# Designing a minibinder against a DUF1667 protein

The target is a DUF1667 domain-containing protein from Actinomycetota.

Target sequence: MAPKETIICIGCPLGCRVTVIQDKKGNVAGLKGAECKQGQKYVLEELKNPVRTLTATVPTGDEGFPLLPVRTSLSILKTLLKPVMVETARVKVKPPVKAGDVILKNVKRTGADLIATADWPGSTGEG

Starting binder: PPEFDEEGMTIEELFESAKEFAKENGLSADEAAEAVAHALAKNAKKTGFTNEQANKIILKLFDEL

In silico complex, binder last:
Amino acid sequence: MAPKETIICIGCPLGCRVTVIQDKKGNVAGLKGAECKQGQKYVLEELKNPVRTLTATVPTGDEGFPLLPVRTSLSILKTLLKPVMVETARVKVKPPVKAGDVILKNVKRTGADLIATADWPGSTGEG
Amino acid sequence: PPEFDEEGMTIEELFESAKEFAKENGLSADEAAEAVAHALAKNAKKTGFTNEQANKIILKLFDEL
């Protein structure tokens, strides 16, 4: 329910403390001031730059080339790596594929696409 | 990039090898994951790893590096 933007902007100098408030348990505990330094540091570092370019594999269904390496076209939040990884198991791909081809658009609504990072011509090698 | 062309490697062995390689070379999680994903894909027929097994290794690199 709560978007990640409901947490206070890290660059916002509200009393010289970045107050990070999460509305769901398991995400981030309600961090409010300097009183929770360990929690504040964890949250601030993850929220300040918690992005990664995710590399993963997708299944092809081809015994000769069972896995196709893919990556996100843009960095995505680190907290989204696992949801995106789970989604790769459901992706359907068909040959031929060239490196750079979009395999899945806007994966998990991240704004990033999954793109192939290797060629998969198929079992016949058309091309 | 780590070499995963050795037959008989388990998922745990491959992960530990990738992790050690990344640490020895100062690779970021992104860099290590990319190398590992390509090695896993290249050797997938030989190793028999499923997409889920391969992604588990890759995800652990992102968590631990």

Every structure and outcome here comes from computation, and none from experiment.

## 1. A41L+L59Y

Problem: Would ordering A41L+L59Y give us a better predicted binder than we have now?

Solution: No, a far worse one. On binder helix 2, L41 trades target L67 for F65, and its neighbours lose contacts, suggesting crowding. On helix 3, Y59 meets the same target residues as leucine. Either swap could be responsible.

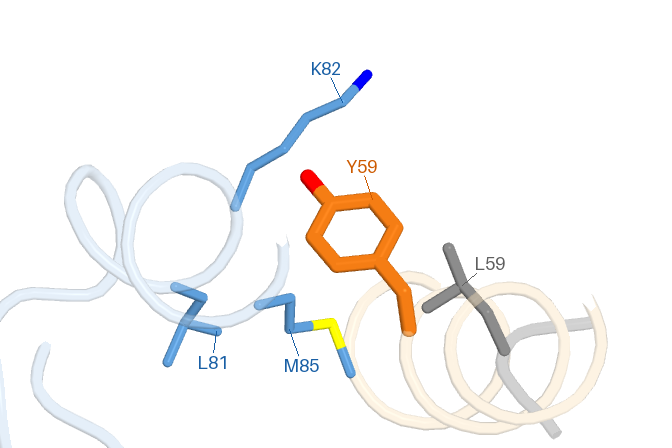
L59Y beside target L81, K82 and M85, with the old side chain gray, the new orange and the target blue. In every panel, a dashed line is a polar contact in that particular model; some don't hold up in repeat predictions, and the text doesn't count them.

## 2. A29I+A44V+F49Y

Problem: After A29I+A44V+F49Y, does predicted binding go down?

Solution: Yes, it goes down. Binder position 29 still grazes target R52, and V44 keeps alanine's partners, target P66 and L67. Binder loop residue 49 loses its faint touch on target L67, and binder N55 loses a hydrogen bond to target T88, which may contribute.

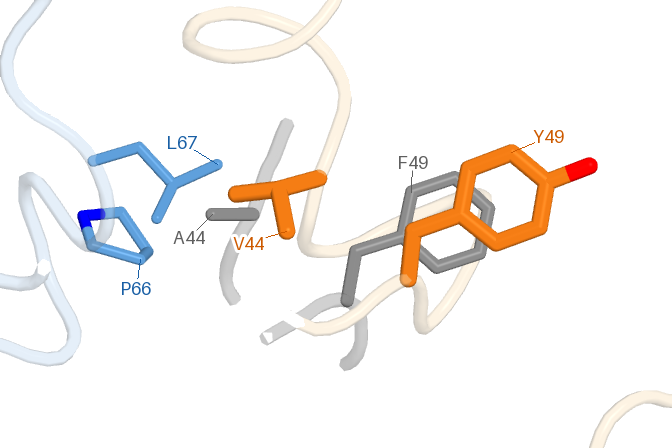
A44V+F49Y with target P66 and L67.

## 3. A44I+A54E

Problem: Is the A44I+A54E variant predicted to bind more strongly than the running best?

Solution: No, far more weakly, and it cannot be placed reliably on the target. Both original alanines lie near target L67, so a branched side chain or a charged one may not fit.

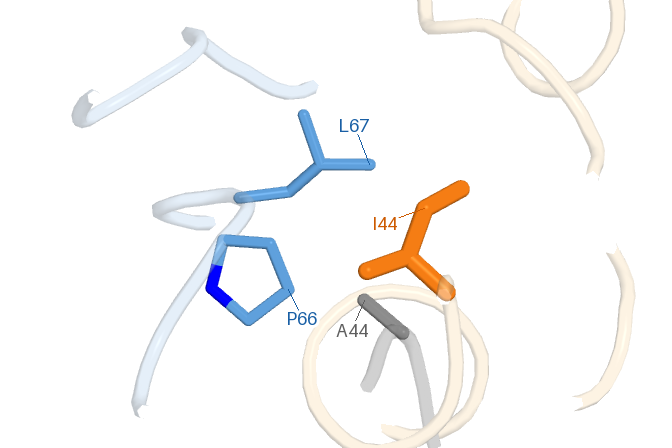
A44I with target P66 and L67.

## 4. A44S+L59I

Problem: Which prediction fits A44S+L59I: beneficial, detrimental or neutral?

Solution: Detrimental. Both positions keep their partners, so the contacts leave this unexplained. Serine's hydroxyl may suit nonpolar target P66 and L67 poorly, or isoleucine's branching may sit awkwardly against the target helix.

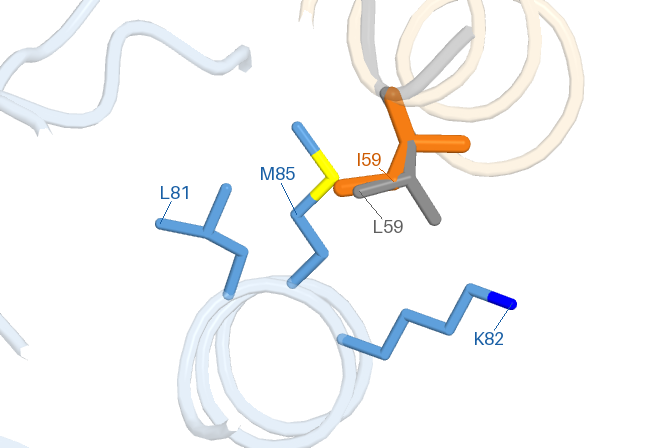
L59I with target L81, K82 and M85, the old binder superimposed on the new pose.

## 5. A33L+N55T

Problem: In which direction does A33L+N55T move predicted binding?

Solution: Neither way, appreciably. Binder L33 only brushes the target. Threonine at binder position 55 gives up asparagine's hydrogen bonds to target T57 and T88. New packing, binder N51 against target L67 and binder F62 against target M85, may compensate.

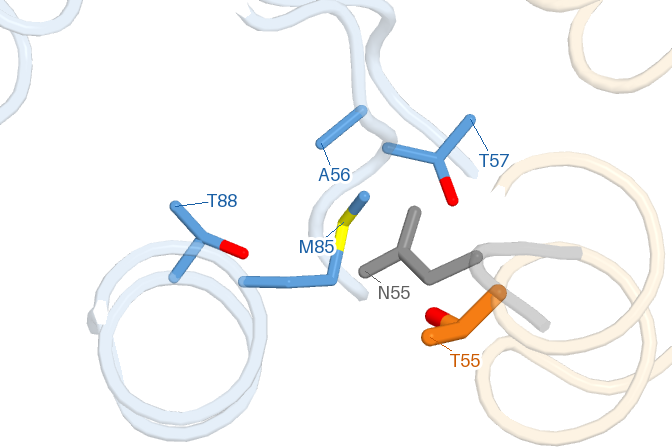
N55T with target A56, T57, M85 and T88.

## 6. D30V+H38E+I58V

Problem: Should we expect a better binder from ordering D30V+H38E+I58V?

Solution: No, a worse one is predicted. Valine cannot reproduce aspartate's hydrogen bond to the backbone of target T53, and binder E38 loses histidine's bond to target T117. The smaller binder V58 leaves target A56 and M85 for T55. Any of these losses could matter.

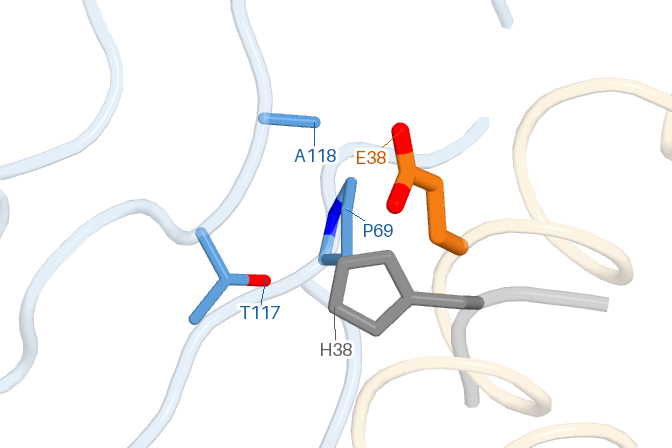
H38E with target P69, T117 and A118.

## 7. A44R+K45L+N51L

Problem: Does modelled binding fall after A44R+K45L+N51L?

Solution: Yes, steeply, and no trustworthy bound arrangement emerges. Leucine's side chain cannot make binder N51's hydrogen bonds to target T57 and T88. Arginine may also crowd target P66, where binder A44 and K45 normally rest.

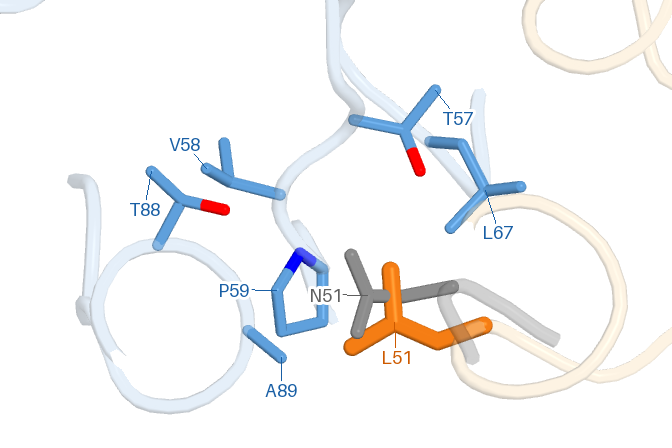
N51L with target T57, V58, P59, L67, T88 and A89.

## 8. K45L+E52L+N55F

Problem: Is K45L+E52L+N55F a stronger predicted binder than the running best?

Solution: No, much weaker. Binder L45 still meets target P66, and position 52 stays off the interface. Binder F55 loses the hydrogen bonds to target T57 and T88. Variant 5 tolerates that loss, so the ring's bulk is a likelier cause.

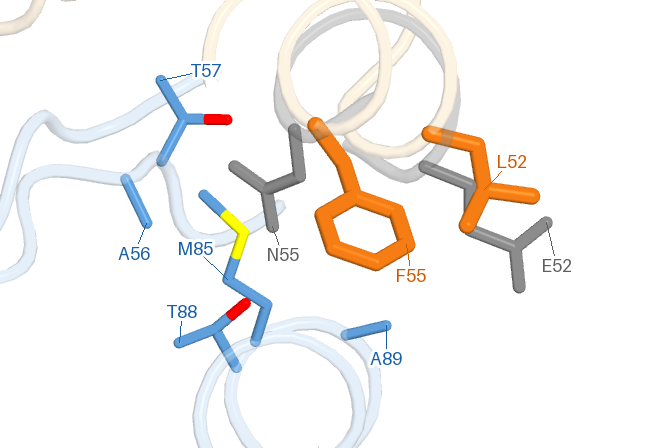
N55F+E52L with target A56, T57, M85, T88 and A89.

## 9. H38Y+N51R

Problem: Is H38Y+N51R computed to be beneficial, detrimental or neutral?

Solution: Neutral, so the starting design remains the running best. Both positions lose their hydrogen bonds. Binder Y38 rests against target A118, while the long R51 spreads across target T57, V58, P59, L67 and A89, perhaps repaying the loss through packing.

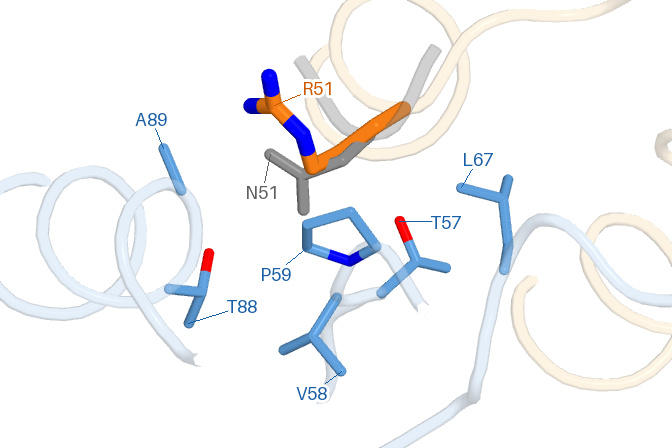
N51R with target T57, V58, P59, L67, T88 and A89.

## 10. D30E+I58L+F62Y

Problem: Which way, if any, does predicted binding shift with D30E+I58L+F62Y?

Solution: Upward, and all three swaps enter the running best. Binder Y62 keeps the ring's packing against target R52, L54 and L81, while its hydroxyl adds hydrogen bonds to the backbone of target T53 and T55. Binder E30 keeps its bond to target T53 and adds packing there; binder L58 retains target A56 but leaves M85. The hydroxyl is a plausible contributor, though not tested alone.

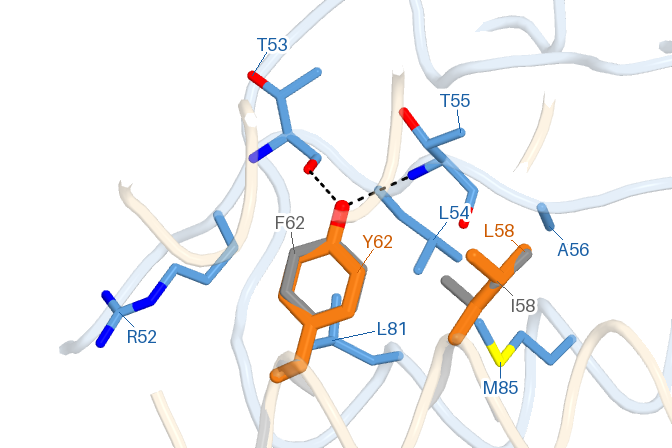
F62Y+I58L with target R52, T53, L54, T55, A56, L81 and M85.

## 11. E6P+A35V+Y62F

Problem: Would ordering E6P+A35V+Y62F get us a better predicted binder?

Solution: No, a worse one. Binder F62 retains its packing but loses both bonds to the target backbone. Binder positions 6 and 35 make no lasting target contact, which points toward the missing hydroxyl, although those swaps could disturb the binder's fold.

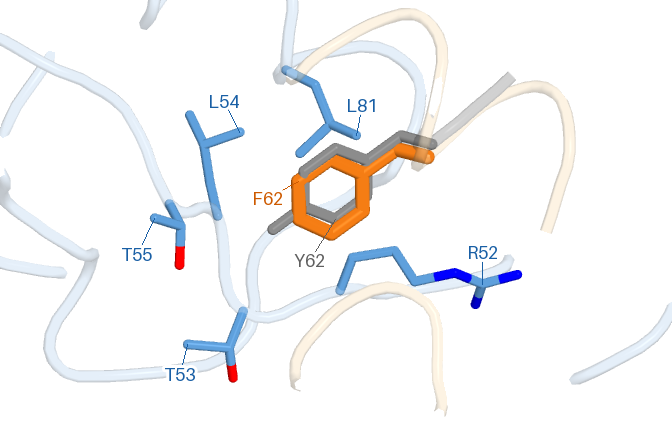
Y62F with target R52, T53, L54, T55 and L81.

## 12. H38D+N51Q

Problem: With H38D+N51Q, is binding expected to drop?

Solution: No, it stays about level. Binder D38 lets go of target T117 and A118. Binder Q51, a longer amide, still hydrogen-bonds to target T57 and T88 and also reaches A89, possibly offsetting the loss. Neither swap is kept.

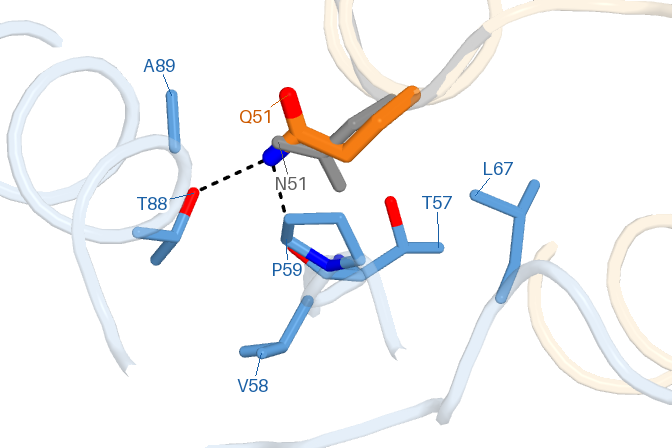
N51Q with target T57, V58, P59, L67, T88 and A89.

## 13. L14T+E64A

Problem: Is the L14T+E64A variant modelled as a stronger binder than the running best?

Solution: Yes, stronger, and both swaps are carried forward. Neither binder position 14, on helix 1, nor 64, on helix 3, steadily touches the target before or after. The contacts do not explain the gain; an effect on the binder's own structure is possible.

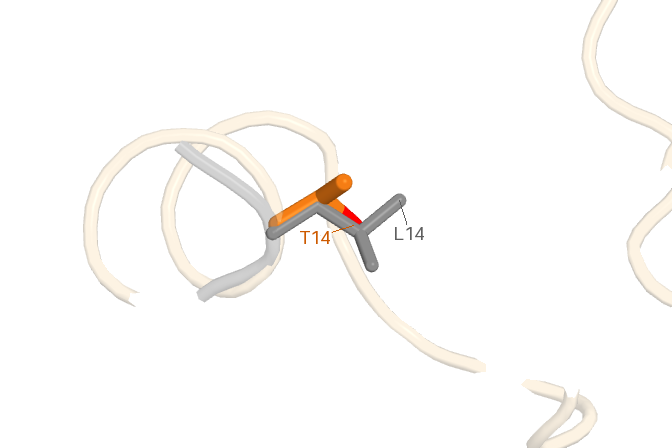
L14T, with no target residue near enough to draw.

## 14. T10S+T50S

Problem: How would you label the predicted effect of T10S+T50S: beneficial, detrimental or neutral?

Solution: Neutral, and the running best stands. Each swap removes a methyl group from a binder loop while keeping a hydroxyl. Position 10 remains off the interface, and position 50 still only skims target L67.

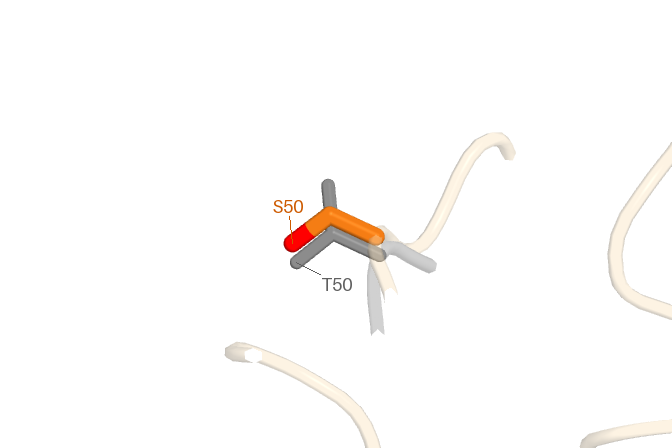
T50S, with no target residue within drawing range.

## 15. T50S+N51Q

Problem: What direction does computed binding take with T50S+N51Q?

Solution: It holds about steady, so neither swap is adopted. Binder S50 stays marginal. Binder Q51 moves a hydrogen bond from the backbone of target V58 to that of T57 and keeps the bond to target T88. Either amide seems to serve.

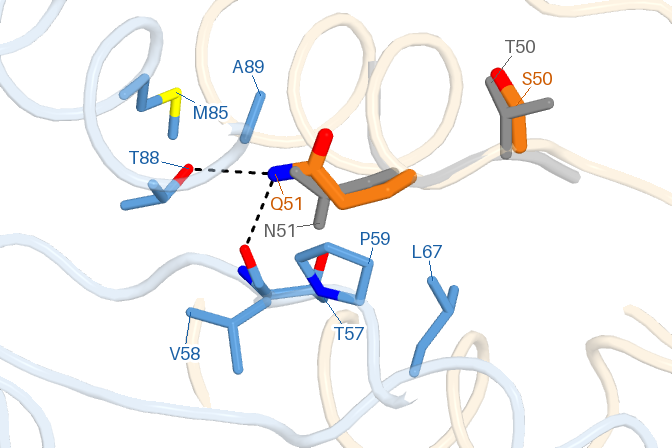
N51Q+T50S with target T57, V58, P59, L67, M85, T88 and A89.

## 16. A37I+A44V

Problem: If we order A37I+A44V, can we expect a better binder?

Solution: No, the prediction is far worse. Where alanine makes only glancing contact, binder I37 presses against target T55, T57 and P69. Binder V44 keeps its partners, but binder A41 loses target L67 and binder K45 loses target P66. The added bulk may wedge helix 2 away.

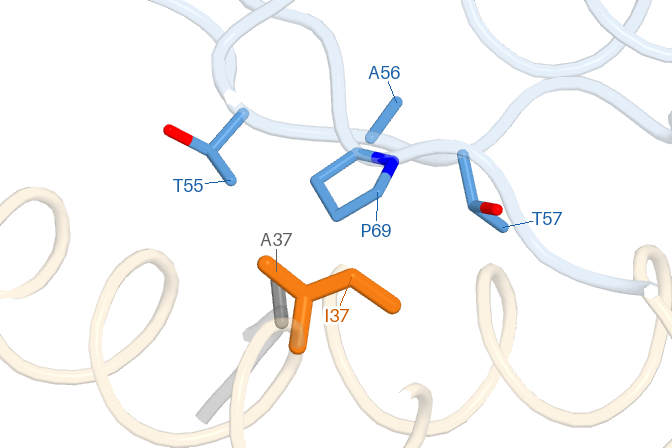
A37I with target T55, A56, T57 and P69.

## What this target wants

The overall best is variant 13, carrying L14T+D30E+I58L+F62Y+E64A. It is predicted to bind far better than the start, with a confidently modelled interface.

Final binder: PPEFDEEGMTIEETFESAKEFAKENGLSAEEAAEAVAHALAKNAKKTGFTNEQANKILLKLYDAL

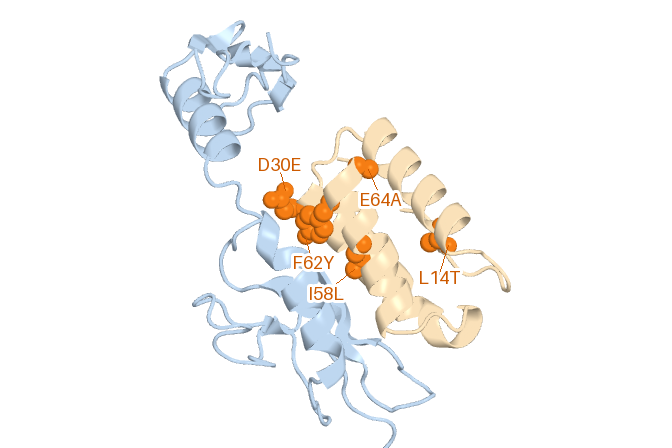
The final complex, with the target pale blue, the binder pale orange and side chains changed from the start as orange spheres.

On binder helix 3, the predictions favor tyrosine at 62, combining ring packing with hydrogen bonds to the backbone of target T53 and T55. Binder leucines 58 and 59 cover target A56, K82 and M85. Binder asparagines 51 and 55 bond to target T57 and T88, although variants with glutamine or arginine at 51, or threonine at 55, hold level. Those with leucine at 51 or phenylalanine at 55 fare far worse.

On binder helix 2, E30 meets target T53, K45 meets target P66, and H38 bonds to target T117 but appears replaceable. The predictions favor alanine at binder positions 37, 41 and 44, facing target T55, P66, L67 and P69. Every variant replacing one of these alanines loses ground, always alongside other swaps, so the cautious inference is to avoid bulk on this face.